User: Which surface of the ribonuclease VapC from Gammaproteobacteria does this nanobody cover?

Target: MKLFLDACAVIYLIESHQEQGRKTRVLVDDARKANAQLAVSRLSFLECRVLPLKTRNAELLDCYDRFFRLPGLEIVELDTTVIDIATELRANHAGTLRTPDAIQLACALLSGADQFLTGDKKLAAIQEIKVIVV

Starting nanobody: EVQLVESGGGLVQPGGSLRLSCAASGFTSSIDFMAWYRQAPGKGRELVAGITSRGNIKYADSVKGRFTISRDNAKNTLYLQMNSLRPEDTAVYYCAALRFVRDDGGGIKLYWGQGTLVTVSS

Folding the sequences together gives this model.
């Protein structure tokens, strides 16, 4: 089983002390105990680090660096195949699926993920992959 | 009815070769993305190689230089030539097809084959 996390799920996992953060950590911990593969996109590495860079938060940047270096974590790179799939996803869901979300979903599909973990309730309507909303 | 049927799996010694085939039938329009995935016991399914209808090819790092994906669009058949096989290539190999459907109830349709077992053992 493979669990894909979008950027907001990664941010919740690392930064949130609230209910969404706790729920995300439980889901990730349960997945790891069940020997599930974790996957993220390289886009999340960008999105997670924008605010920490702006605020010069070196400790938080180090936390993200360690997360993206976790043994066994799959990182899906953004190549032309990802862009082609994301373009088709956008075209099929125009008006409801924004480009960053389409890229994340394309990465999840390409990775062969069974589940897509997100904080965005609007993504629950996506049928191409099982979406878990936190 | 859409079907994907894999063949060509089997037992092979390390350093050996196999060629996998995936016959796609029942499609009324072009297939936008075809790929080989694999799943070893106790592990998640992973992309091995994929090819778009435009000819863009992607390989997993672990198979680059050893595996070659190709597609015969006239026959709707996907191939995977696997050379220099290693014990860690042992897995069930799945064919997948992704078709973009743009009708009123449309979206993306993802199809999976039943899988073919590849065992690399001395």
């Amino acid at each position: 089983m493979k669990l894909f996390l979008d950027a907001c799920a990664v941010i919740y996992l690392i930064e949130s002390h609230q209910e969404q953060g706790r729920k995300t950590r439980v889901l990730v911990d349960d997945a790891r105990k069940a020997n599930a593969q974790l996957a993220v996109s390289r886009l999340s590495f960008l999105e997670c680090r924008v605010l920490p860079l702006k605020t010069r938060n070196a400790e938080l940047l180090d936390c993200y660096d360690r997360f993206f270096r976790l043994p066994g974590l799959e990182i899906v790179e953004l190549d032309t195949t990802v862009i082609d799939i994301a373009t088709e996803l956008r075209a099929n869901h125009a008006g409801t699926l924004r480009t960053p979300d389409a890229i994340q979903l394309a990465c999840a599909l390409l990775s062969g993920a069974d589940q897509f973990l997100t904080g965005d309730k609007k993504l629950a309507a996506i049928q191409e992959i099982k979406v878990i909303v936190v | 009815e859409v079907q994907l049927v894999e063949s060509g799996g089997g037992l092979v010694q390390p350093g050996g070769s196999l060629r996998l085939s995936c016959a796609a039938s029942g499609f009324t329009s072009s297939i936008d993305f075809m790929a080989w995935y694999r799943q070893a016991p106790g592990k998640g399914r992973e992309l091995v190689a994929g090819i778009t209808s435009r000819g863009n090819i992607k390989y997993a790092d672990s198979v680059k230089g050893r595996f070659t994906i190709s597609r015969d669009n006239a026959k709707n058949t996907l191939y995977l030539q696997m050379n220099s096989l290693r014990p860690e290539d042992t897995a069930v190999y799945y064919c997948a097809a992704l078709r973009f459907v743009r009708d009123d109830g449309g979206g993306i349709k993802l199809y999976w084959g039943q899988g073919t077992l590849v065992t690399v053992s001395s």

Advisor: It covers a mostly helical patch, where the target's acidic Asp79, Asp84 and Glu88 lie alongside hydrophobic Ile85, Leu89, Leu109 and Leu110. All structures and outcomes here are computed, with no experiment behind them. Numbering runs sequentially along each chain, without an antibody scheme. Each round mutates the baseline, meaning the best binder so far.

User: Suppose K58R is introduced. What happens to binding?

Advisor: It likely improves greatly, and this variant becomes the baseline. In CDR2, Lys58 forms a salt bridge with target Asp79 and rests against target Leu110. Arginine keeps the bridge, packs against target Thr81 and hydrogen-bonds to the target's Glu77 backbone. Its broad guanidinium group probably helps by engaging several partners at once.

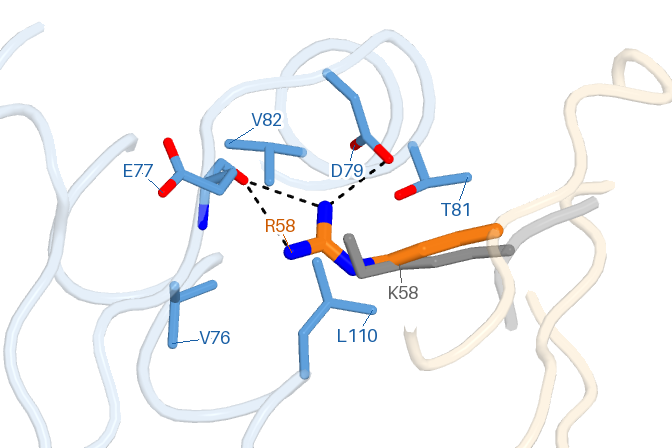
K58R, with the old side chain gray, the new one orange and target residues including Glu77, Asp79 and Thr81 blue. Dashes in these pictures mark polar contacts in a single prediction; a bond that most other predictions lack is treated as absent in the text.

User: Might the F33W variant bind more poorly?

Advisor: No, predicted binding is similar, so the baseline stays. Phe33 in CDR1 touches target Ile85 and Leu110. Tryptophan keeps the Leu110 contact and trades Ile85 for Thr81, apparently an even exchange.

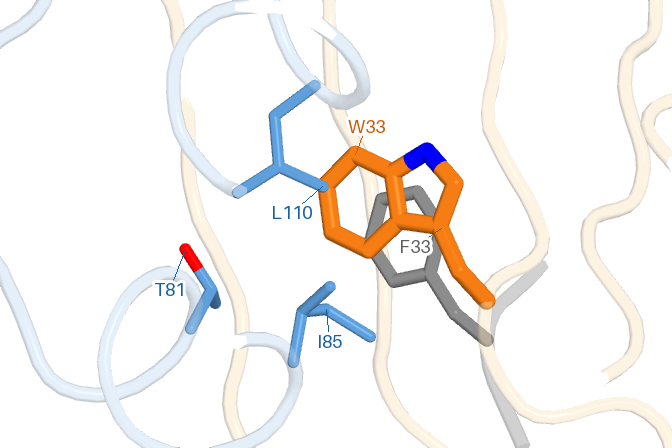
F33W beside target Thr81, Ile85 and Leu110.

User: If the binder carries R58H, does binding get stronger?

Advisor: No, it is predicted to weaken sharply. The variant has no reliable bound arrangement. Histidine, shorter and mostly neutral, probably cannot replace arginine's bonds to target Glu77 and Asp79.

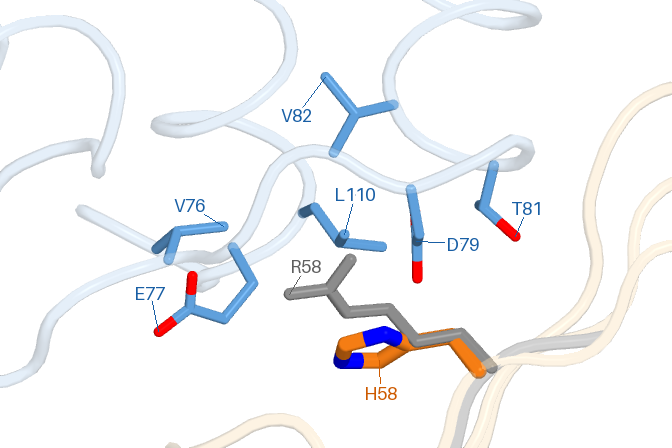
R58H near target Glu77, Asp79 and Thr81.

User: Does G107I hurt binding?

Advisor: No, modelled binding is essentially unchanged, and the mutation is not kept. Gly107 in CDR3 only grazes target Asn92 and Glu128. Isoleucine settles against target Gln127, to no evident benefit.

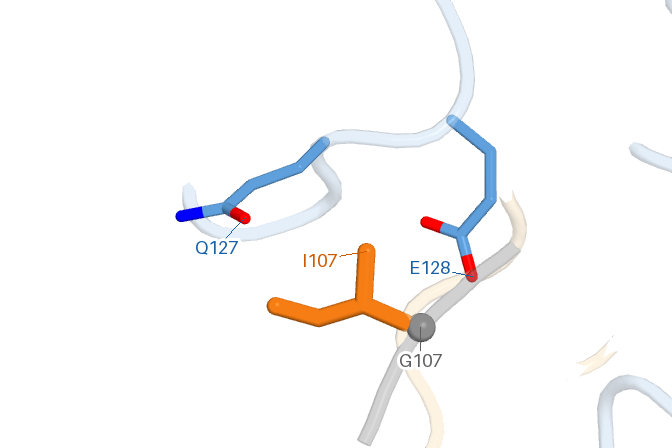
G107I beside target Gln127 and Glu128.

User: How do R54Y and G106S together affect the bound state?

Advisor: It is predicted to be strongly destabilised, with no dependable placement of the binder. Arg54 in CDR2 forms a salt bridge with target Asp84, which tyrosine cannot do, while Gly106 in CDR3 just brushes target Asn92. The lost charge is a plausible cause, but the mutations are not separated.

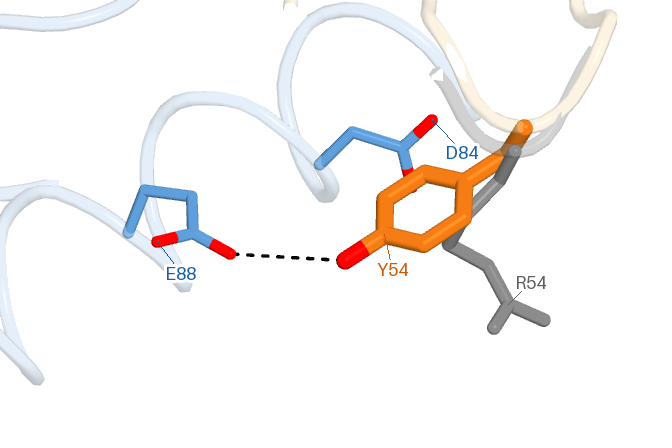
R54Y near target Asp84 and Glu88.

User: Does T52Y make the binder stickier?

Advisor: No, it is expected to be far less sticky. Thr52 in CDR2 nestles against target Thr81 and hydrogen-bonds to target Asp84. Tyrosine bonds to target Glu88 instead, and binder Arg54 loses its salt bridge, suggesting that the large ring disrupts the network around Asp84.

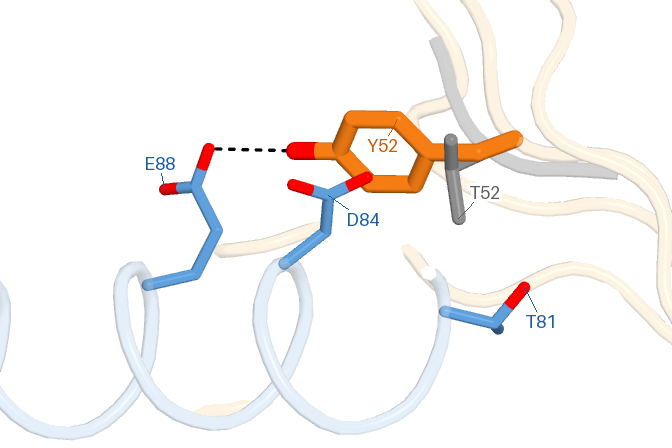
T52Y with target Thr81, Asp84 and Glu88.

User: Suppose the binder takes F33R. What follows?

Advisor: Binding probably weakens a great deal. Phenylalanine's packing against target Ile85 and Leu110 gives way to a salt bridge with target Asp84, and the binder sits differently. A charge seems ill suited to that hydrophobic spot.

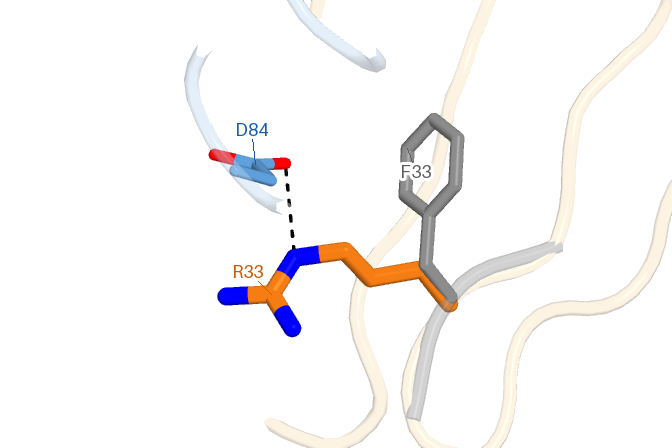
F33R near target Asp84, with the old binder laid onto the new pose.

User: Might R54K be expected to bind more poorly?

Advisor: Yes, poorer binding is expected. Lysine keeps the positive charge but hardly reaches target Asp84, so the salt bridge appears to depend on arginine's length and shape.

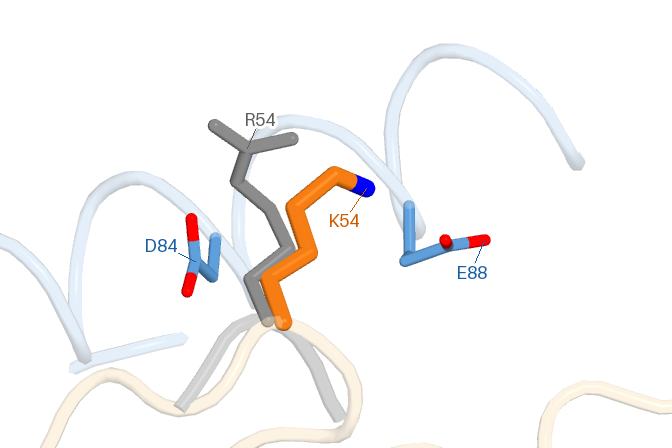
R54K near target Asp84 and Glu88.

User: With N56I and R58K together, does binding strengthen?

Advisor: No, it is predicted to fall steeply, and no trustworthy pose emerges. Asn56 in CDR2 touches target Thr80 and hydrogen-bonds to target Asp84, a bond isoleucine's side chain cannot make. Lys58 also undoes the earlier gain, so both may contribute.

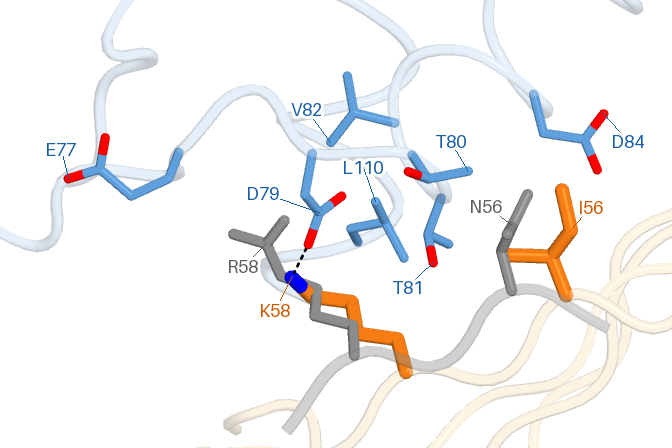
R58K and N56I near target Glu77, Asp79, Thr80 and Asp84.

User: Does F100W hurt binding?

Advisor: Yes, in the predictions it does. Phe100 in CDR3 lies against target Glu88 and Leu89, whereas tryptophan keeps only Glu88. The larger ring may fit this surface less well.

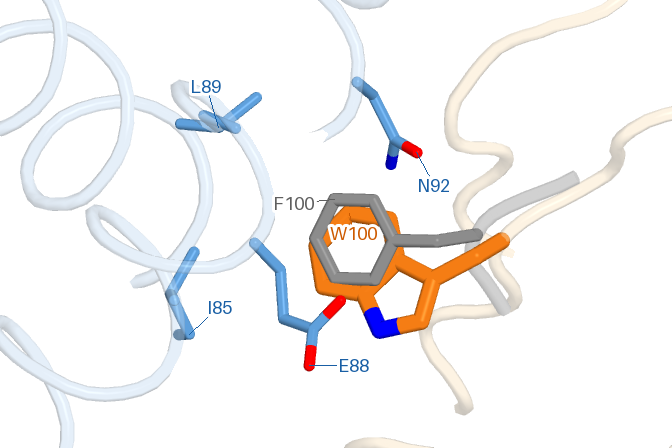
F100W among target Ile85, Glu88, Leu89 and Asn92.

User: How would you characterise the impact of N56T on the bound state?

Advisor: The modelled complex is greatly destabilised, and the binder's placement becomes uncertain. Threonine is polar, but shorter and branched, so it may miss asparagine's hydrogen bond to target Asp84.

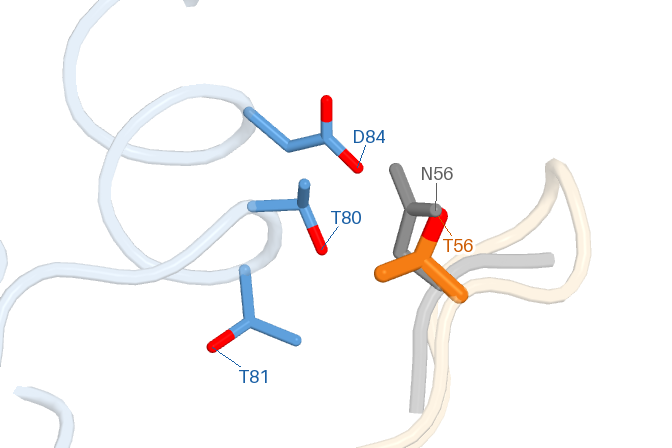
N56T near target Thr80, Thr81 and Asp84, with the variant laid onto the earlier design's pose.

User: Do R58G and L98W make the binder stickier?

Advisor: No, much less sticky, by prediction. Leu98 in CDR3 touches target Ile85, and tryptophan extends that to target Leu109 and Leu110. Glycine, however, gives up arginine's bonds to target Glu77 and Asp79. That loss plausibly dominates, though tryptophan's own effect is unknown.

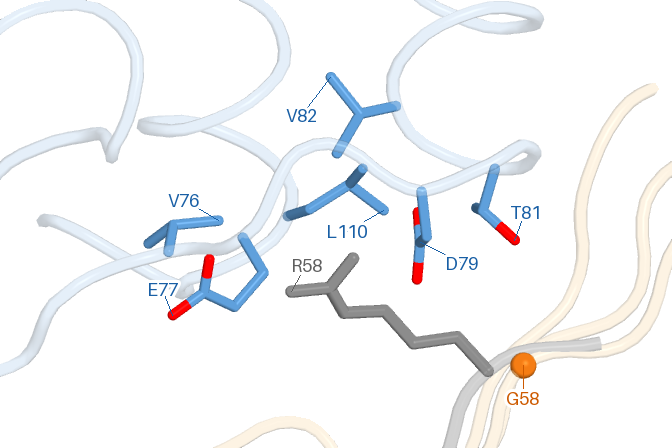
R58G near target Glu77, Asp79 and Thr81.

User: Suppose D32V and G107T are introduced together. What happens?

Advisor: Binding likely improves greatly, and both join Arg58 in the baseline. Asp32 in CDR1 holds a negative charge near target Glu88, while valine packs against that residue without repulsion. Thr107, like the glycine before it, only skims the target, here at Gln127 and Glu128. Binder Leu47, Leu98 and Ile108 gain packing as Phe100 loses some. Charge relief is the likelier explanation, but neither mutation is tried alone.

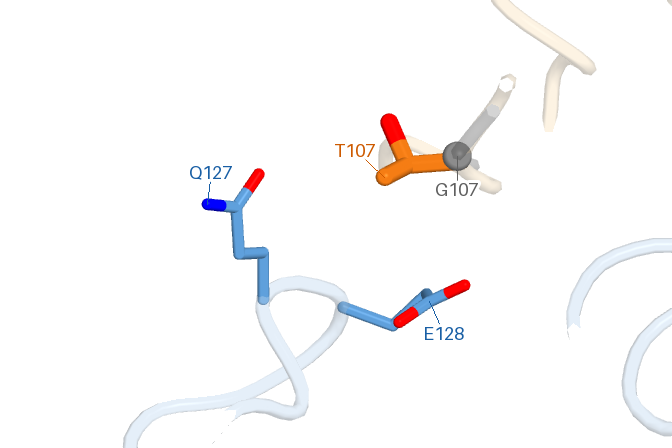
G107T beside target Gln127 and Glu128.

User: Might a variant with F33Y and T107S bind more poorly?

Advisor: Yes, weaker binding is expected. Tyrosine keeps phenylalanine's contact with target Ile85 but loses Leu110, and serine moves a faint contact to target Asn92. A hydroxyl may suit the hydrophobic patch poorly, although either mutation could be responsible.

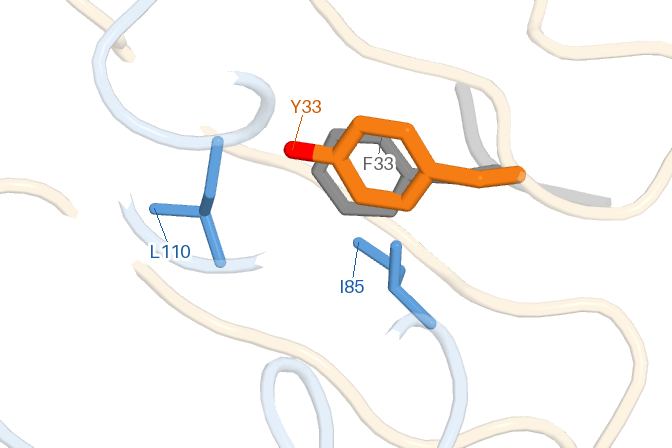
F33Y beside target Ile85 and Leu110.

User: If the binder carries R54H and I108Y, does it bind more strongly?

Advisor: No, computed binding weakens. Ile108 in CDR3 packs against target Glu88 and Leu89, and its backbone bonds to target Glu128. Tyrosine keeps these contacts and adds others, including hydrogen bonds to Glu88. Histidine, though, loses arginine's salt bridge to target Asp84, which may outweigh any gain.

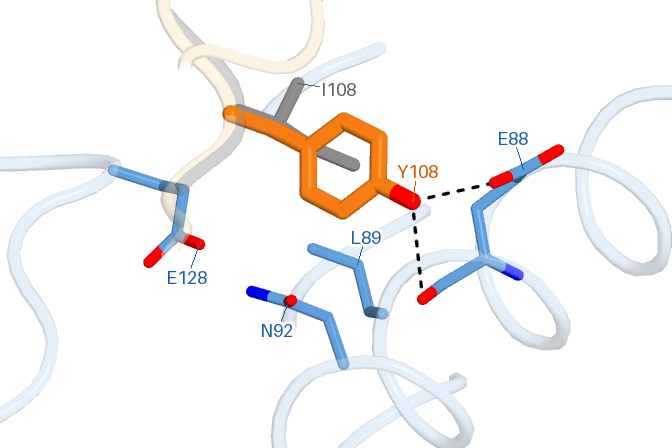
I108Y among target Glu88, Leu89, Asn92 and Glu128.

User: Does V32R hurt binding?

Advisor: Yes, it is predicted to. Arginine adds a salt bridge to target Glu88 where valine only packs. However, binder Leu98 loses target Leu109, and binder Ile108 loses its contacts with target Glu88 and Glu128. Accommodating the long side chain seems to unsettle CDR3.

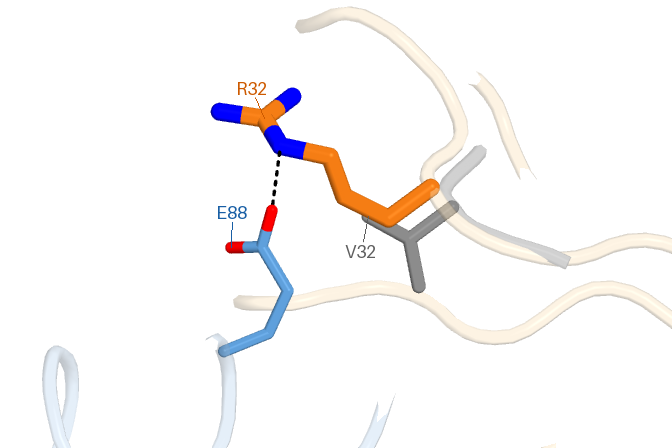
V32R beside target Glu88.

User: What does L110R in the binder do to the bound state?

Advisor: It is predicted to stabilise it, and the mutation enters the baseline. The binder's own Leu110, in CDR3, makes no lasting target contact. Arginine hydrogen-bonds to the backbone of target Ala113, probably giving an idle position a useful role.

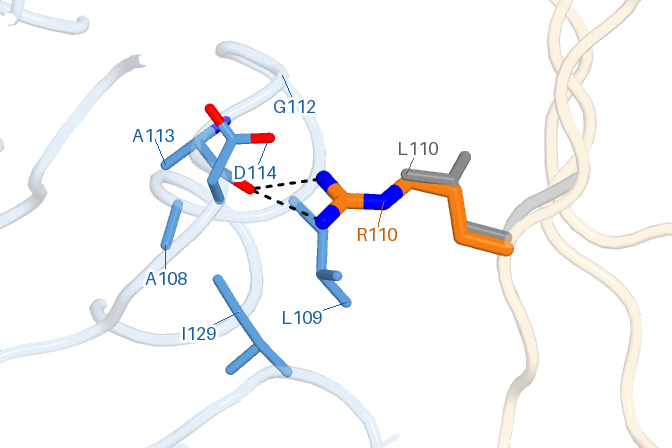
Binder L110R near target Leu109, Gly112, Ala113 and Asp114.

User: Does F33M make the binder stickier?

Advisor: No, it should be about equally sticky in the model, so Phe33 stays. Methionine keeps target Leu110 but loses Ile85, which binder Val32 now touches, perhaps compensating.

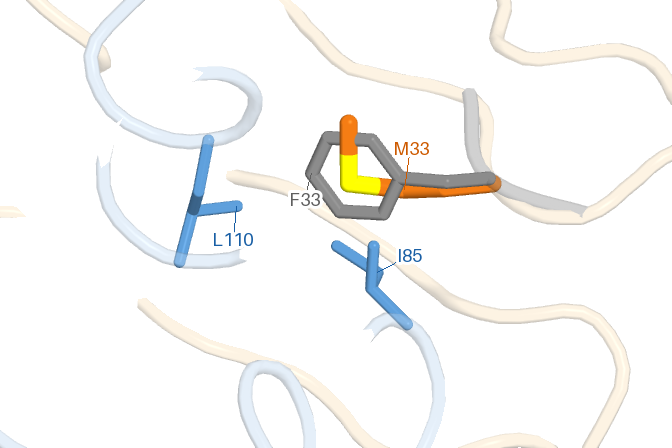
F33M beside target Ile85 and Leu110.

User: Which design ranks best overall?

Advisor: The one carrying D32V, K58R, G107T and L110R, which has a confidently modelled interface and is predicted to bind far better than the start.

Final nanobody: EVQLVESGGGLVQPGGSLRLSCAASGFTSSIVFMAWYRQAPGKGRELVAGITSRGNIRYADSVKGRFTISRDNAKNTLYLQMNSLRPEDTAVYYCAALRFVRDDGGTIKRYWGQGTLVTVSS

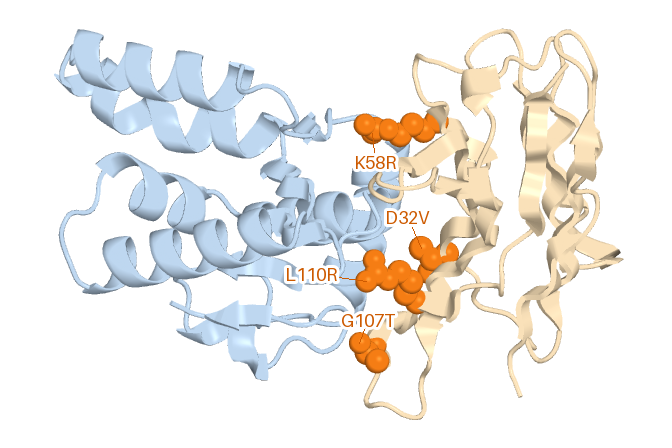
The final complex, with the target pale blue, the binder pale orange and side chains that differ from the start as orange spheres.

User: What does this target want from a binder?

Advisor: The predictions favor a precise polar fit in CDR2: Arg58 for target Glu77 and Asp79, and Thr52, Arg54 and Asn56 around target Asp84. Even lysine falls short of either arginine.

They also favor a hydrophobic side chain at binder position 33, where phenylalanine, tryptophan and methionine fare alike, joining framework Tyr37 and Leu47 on target Leu110. Small, neutral Val32 appears to suit target Glu88, though its gain comes paired with Thr107. In CDR3, Leu98 and Ile108 supply packing, phenylalanine beats tryptophan at 100, and Arg110 reaches the target's backbone.

They argue against charge at binder positions 32 and 33, a bulky ring at 52, and gaining new contacts at the expense of the existing bonds to target Asp79 and Asp84.